User: The target is a NUDIX hydrolase from Hyphomicrobiales.

Target sequence: MNLITLSHSPLGRLTSIFGLMLRRPPRRQVAALCYRRRGSELEVLLITSRDTRRWIIPKGWPGARRSARKQAAREAFEEAGIRGAVARHPLGEYRSHKGLGRGFKVRTSVTVFPLRAEDQARDFPERGERDLAWMPLREAASRCGEPGLAAILGSREIESLLMAG

Starting minibinder: PPPTLEEVEAVAAEFSRQFQQALREMQQRQAERAEQAEREDPEDNDEEDREWRAAIAQDEDEHLAEARQWMLATVEQLLRQAQ

The predicted pose of the binder on its target:
């Protein structure tokens, strides 16, 4: 086996670390908790993350081009094909992490907007890259791969919070 | 082995270059957000949206302040090691 032995200058590593620190993404994200009525119960949409295949909701960076709620709606469409009515106000927020490569992570705060699903497109930007699953709230809370999101999904107020949005 | 003073100076110069570039880029992003907000319909540029943008800008300012602190502390440590 040929090992690629990289010469590690301690000083060169420091400038590389500083570069990564400076390019760290924002610590805030926006997310859409897509929901629909199925009979007498509400279902929510979970999707798998690209890297760890954990069950999460559509989310991304707020960007410069849209309000927070509109960006959350865009993430729902781009990642899951969902079209619908996004609430004007978030229902809550939770703590998550974002990997930066080389073992670095940054803690993020995810602001969650309810989105009432009205349609799900067949074609959308990330079609085929993620698993998508509609499920009842209790199942979503148990399968969710982020503890903070699971807490939101399992709260007593969740149905009221979804409908109030 | 300990770094030389010349090596520490080179690292400090590179840190400064990287920091100044990041500062310019942050300022450009903040200006772009302000311009785009002026183009939004009023319902998408209310007090909550303005507070959200202000929070993002504050996070960016704090991030660069933290990076600057790390840079200065690191150079100080390297200077001590170069003795």

Expert: All structures and binding effects discussed here are predictions from computer-modelled interfaces, not measurements.

User: What does A67I+W70V do to the starting binder?

Expert: Both positions are in the binder's second helix. A67 only grazes target F18, M21 and L22, while W70 lies across target L14, I17, F18 and M21. Predicted affinity decreases, so the starting design remains the current lead. I67 packs against the residues that alanine grazed, but V70 reaches only target M21. Losing the broad indole cover over this hydrophobic helix probably costs more than isoleucine adds, though the mutations are not tested separately.

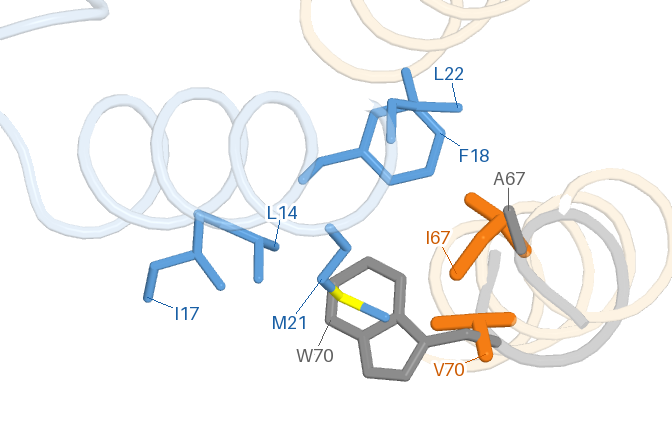
W70V and A67I beside target L14, I17, F18, M21 and L22, with old side chains gray, new ones orange and target residues blue. Each close-up shows one of several predicted models, with close polar atoms joined by dashes; the text follows the consensus of the predictions, so the two can differ.

User: How about F19L, in the first helix?

Expert: Binder F19 rests against target F18. Predicted binding is essentially unchanged, and the lead stays. Leucine keeps the contact, which suggests that a hydrophobic side chain serves here without an aromatic ring.

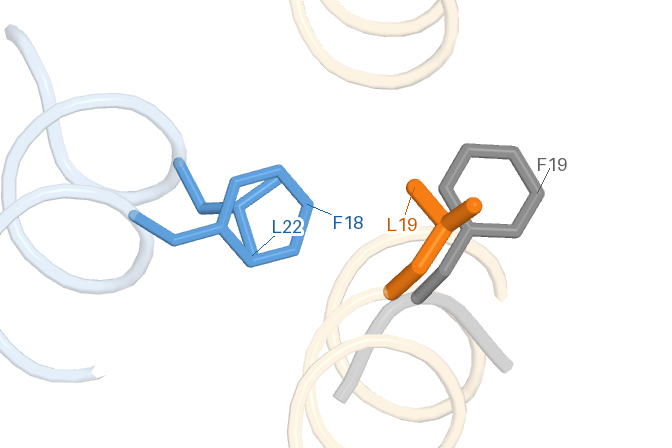
F19L near target F18 and L22.

User: What happens with W52F+H63N?

Expert: In the second helix, W52 packs against target R28, V30, P62, A68 and T111. H63 hydrogen-bonds to the backbone of target M21 and touches L22 and R24. This variant is expected to be a stronger binder and becomes the current lead.

F52 keeps the tryptophan's partners except T111. N63 turns to the target loop, hydrogen-bonding with R24, the P25 backbone and R27, and binder A55 now meets target R28. A compact amide may suit that loop's exposed backbone, and the smaller ring may seat more easily, but the credit cannot be divided.

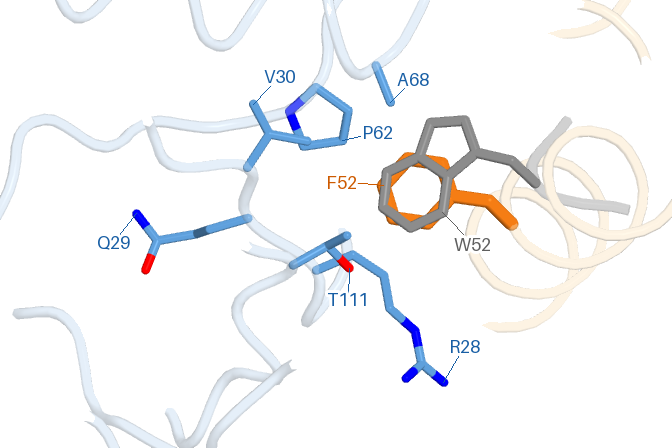
W52F among target R28, Q29, V30, P62, A68 and T111.

User: And D49E+I56V on top of that?

Expert: Both are in the second helix, where D49 has no stable contact with the target and I56 sits against target P26 and P62. Predicted affinity increases, and the pair is carried forward in the new lead. E49 packs against target S67 and hydrogen-bonds to the A68 backbone, while binder D44 gains a hydrogen bond to target S67. V56 still touches both prolines. Glutamate's extra methylene plausibly lets it reach a backbone that aspartate could not, although valine may also contribute.

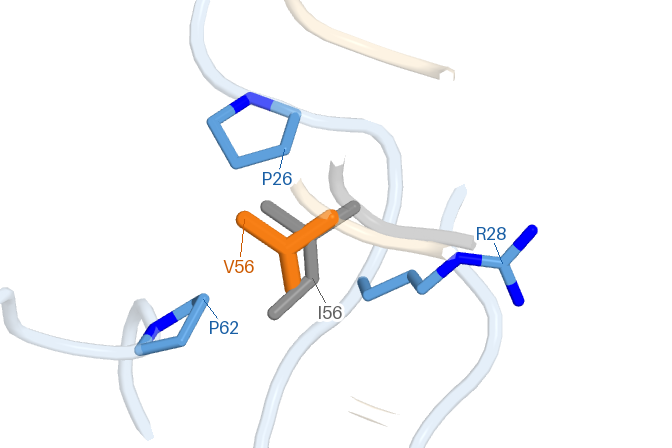
I56V beside target P26, R28 and P62.

User: What about E14D+R33K?

Expert: In the first helix, E14 touches target L3 and T15, and R33 touches target A64. Predicted binding stays about the same, so neither is kept. D14 and K33 retain their charges and partners, which may be why the small contact shifts elsewhere have little net effect.

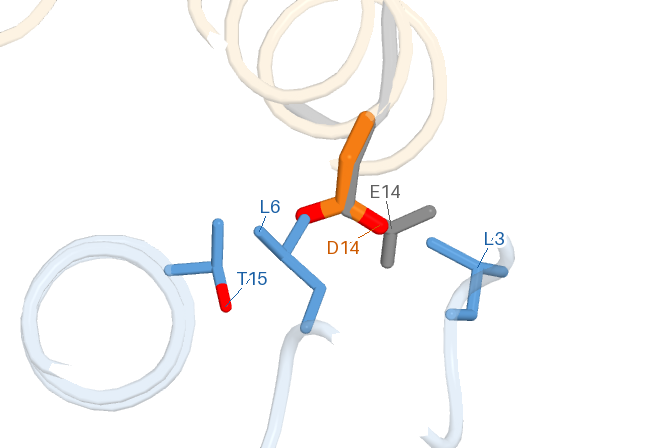
E14D near target L3, L6 and T15.

User: How does E7I+A55E compare with the lead?

Expert: E7, early in the first helix, lies against target M1 and L11, and A55, in the second, against target R28. No clear change in affinity is expected, and the lead stands. I7 keeps only the L11 contact, while E55 adds a salt bridge to R28. Binder D59 already pairs with that arginine, so another acid may add little, or the two mutations may offset each other.

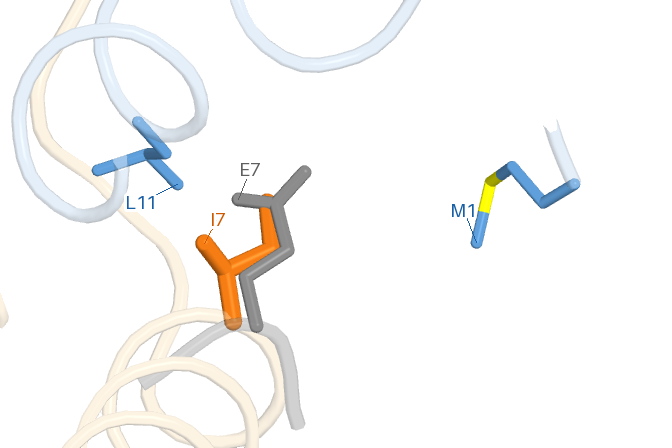
E7I beside target M1 and L11.

User: What does Q20N do?

Expert: Q20, in the first helix, makes no lasting contact with the target. Predicted affinity holds about level, and the mutation is dropped. N20 does not engage the target either, so shortening the amide probably leaves the interface as it was.

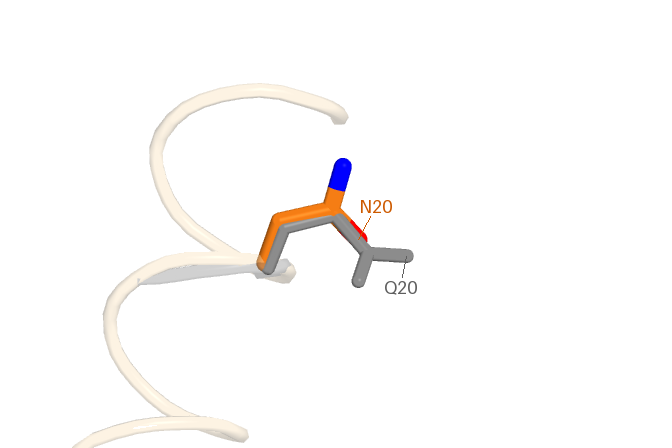
Q20N, with no target residue close enough to be drawn.

User: What if the binder gets A67G?

Expert: In the current lead, A67 packs against target F18, M21 and L22. Predicted binding is about unchanged, and alanine stays. G67 only brushes those residues and target R24. The methyl group apparently contributes little, even on this hydrophobic patch.

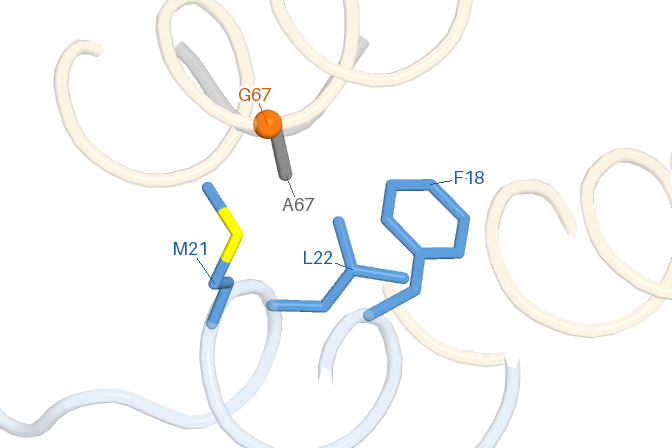
A67G facing target F18, M21 and L22.

User: How does E48W fare?

Expert: E48, near the start of the second helix, hydrogen-bonds to target H89. The mutation is expected to enhance affinity, and this variant becomes the current lead. W48 spreads over target A68, H89, P90, T111 and F113. Nearby, binder D46 picks up a hydrogen bond to target H89, and binder E49 gains one to the backbone of target R69.

As the only mutation, W48 earns the credit. Its large ring likely buries a mostly nonpolar surface that glutamate left uncovered.

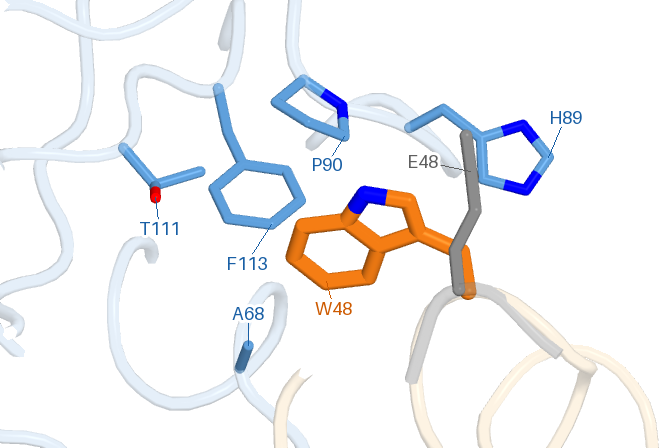
E48W among target A68, H89, P90, T111 and F113.

User: And E66Q?

Expert: E66, in the second helix, forms a salt bridge with target R24. Predicted affinity barely moves, so the lead keeps its glutamate. Q66 hydrogen-bonds to the same arginine, suggesting that a neutral polar partner does about as well as a charged one here.

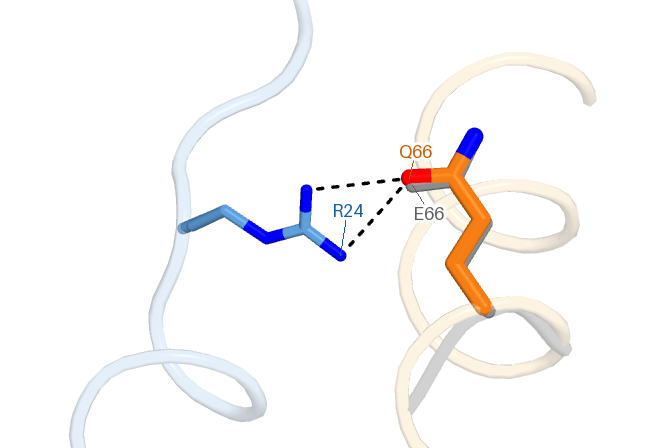
E66Q beside target R24.

User: What comes of E43Q+E49L?

Expert: E43, in the loop between the binder's helices, forms a salt bridge with target R69 and touches R88. E49 packs against target S67 and A68 and hydrogen-bonds to the backbone of A68 and R69. Predicted binding is sharply reduced, and the variant is discarded.

The prediction finds no reliable bound arrangement, so there are no new contacts to read. Two acids are removed beside a basic part of the target, and leucine's side chain cannot accept backbone hydrogen bonds. That may explain the drop, but neither mutation can be blamed alone.

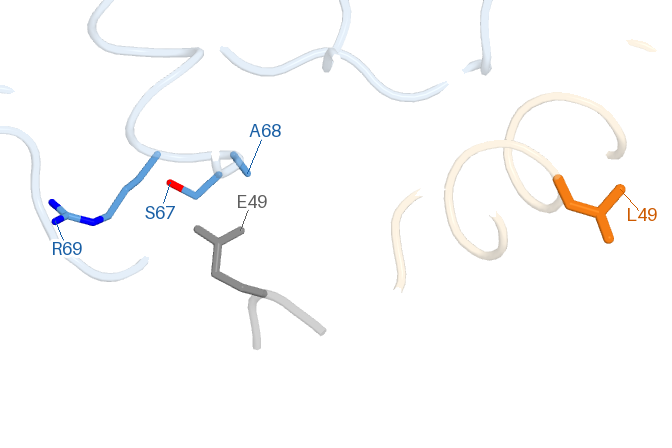
E49L laid onto the current lead's pose, near target S67, A68 and R69.

User: What about A67M+L78G?

Expert: A67 now touches target M21 and L22, and L78, late in the second helix, packs against target L11 and L14. The pair is expected to hurt binding, so the lead is retained. M67 adds contact with target F18, but G78 has no steady hold on the target. Glycine removes leucine packing and tends to destabilize helices, making it the likelier cause. Still, both variants with a larger residue at binder position 67 have lower predicted affinity, so crowding there remains possible.

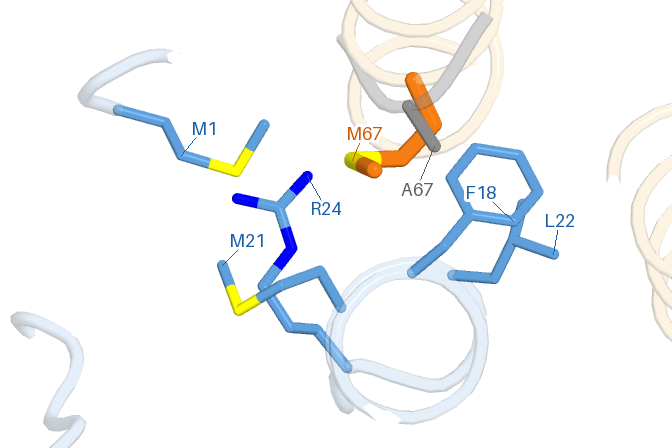
A67M with target M1, F18, M21, L22 and R24.

User: Does F15M change anything?

Expert: F15, in the first helix, nestles against target L14, T15 and F18. Predicted binding is comparable, and the lead keeps phenylalanine. M15 reaches the same residues, so a flexible hydrophobic chain seems able to stand in for the ring.

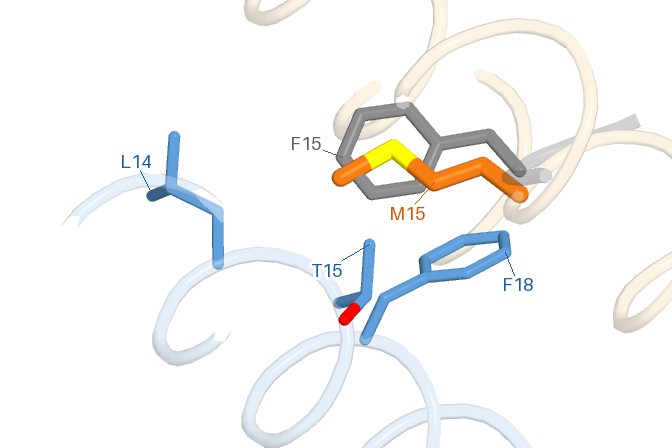
F15M against target L14, T15 and F18.

User: What happens with E43R+D59S?

Expert: Loop residue E43 pairs with target R69 and touches R88. D59, in the second helix, contacts target P26, hydrogen-bonds to the R27 backbone and forms a salt bridge with R28. The variant is expected to bind about as well as the lead and is not adopted.

R43 bonds through its backbone to target R88, despite bringing like charges close. S59 keeps the P26 contact and R27 hydrogen bond but loses the salt bridge. Binder D44 gains a salt bridge to target R88, which may partly compensate. The acid at 43 therefore looks dispensable, hinting that E49L matters more in E43Q+E49L.

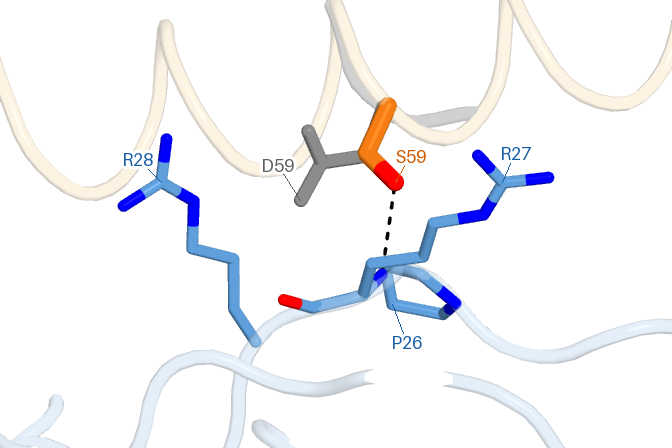
D59S beside target P26, R27 and R28.

User: How about E14A?

Expert: E14 in the binder's first helix rests on target T15. Predicted affinity is practically unchanged, and the lead stays. A14 hardly reaches T15. Together with the aspartate variant, this suggests that little depends on this side chain.

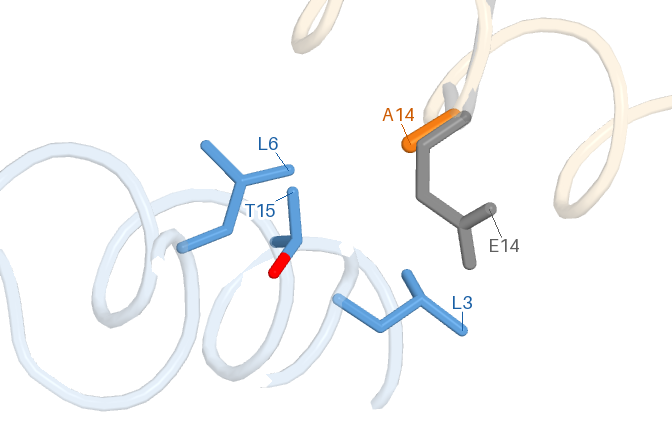
E14A near target L3, L6 and T15.

User: What does V11D+A22Y do?

Expert: In the first helix, V11 packs against target L11, and A22 against target L22. This variant is expected to be a weaker binder and is set aside. D11 still touches L11, while Y22 contacts target L22 and R23 and hydrogen-bonds to the L22 backbone. Farther away, binder W48 and E49 lose some contacts. Placing a carboxylate against leucine is probably costly, though the bulky tyrosine could also shift the binder.

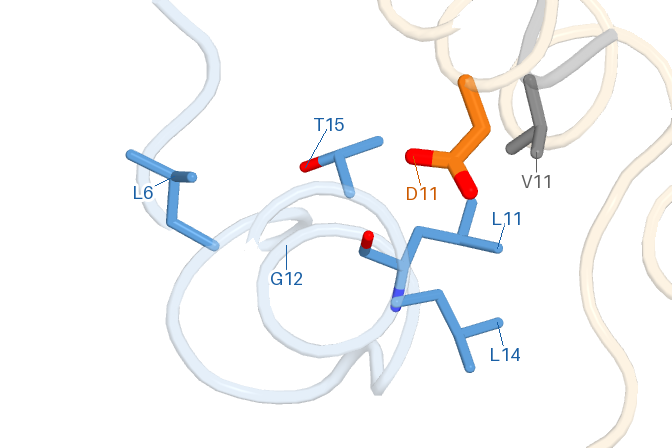
V11D with target L6, L11, G12, L14 and T15.

User: And E40R+L64F?

Expert: E40, in the binder's loop, forms a salt bridge with target K70, and L64, in the second helix, skims target L22. Predicted binding shows no real change, so the lead is kept. R40 trades the salt bridge for hydrogen bonds to the backbone of target A64 and R66 and packing against R66 and S67. F64 settles onto target L22. These gains may simply balance the losses.

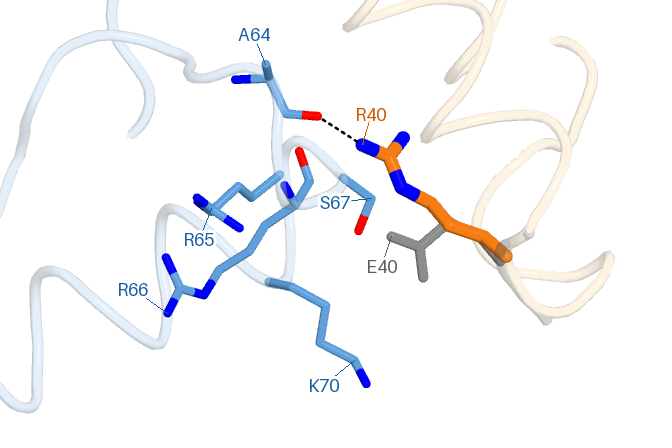
E40R near target A64, R65, R66, S67 and K70.

User: Which design is best overall, and what does this target want from a binder?

Expert: The best carries E48W+D49E+F52 and N63 from the first adopted pair, along with V56, making the full set E48W+D49E+W52F+I56V+H63N. Its predicted affinity is far higher than the starting design's, and its modelled interface is confident.

Final sequence: PPPTLEEVEAVAAEFSRQFQQALREMQQRQAERAEQAEREDPEDNDEWEREFRAAVAQDEDENLAEARQWMLATVEQLLRQAQ

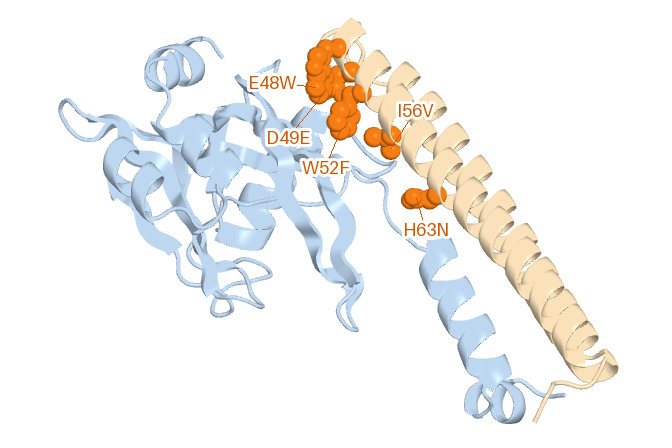
The whole final complex, with the target pale blue, the binder pale orange and side chains that differ from the start as orange spheres.

The predictions favor hydrophobic cover on two surfaces. The target helix from L11 to L22 is held by binder V11, F15, F19, W70 and L78, with methionine tolerated at 15 and leucine at 19. On the other surface, a large aromatic at binder 48 covers the patch around target P90 and F113, the clearest single gain. Beside it, binder F52 meets target V30 and P62, and binder V56 meets target P26 and P62.

They also favor polar side chains that reach exposed target backbone: binder E49 at target A68 and R69, and binder N63 at target R24 and P25, though each arrives with a partner mutation. Binder acids complement the target's arginines and lysine, yet the salt bridges from 40, 43, 59 and 66 appear replaceable, and extra contacts alone do not ensure higher predicted affinity.

The changes to avoid, all inferred from paired mutations, are shrinking binder W70 or L78, putting a charge at 11 and, above all, replacing E49 with a hydrophobic residue while neutralizing E43. Added bulk at binder 22 or 67 brings no predicted benefit in the pairs tried.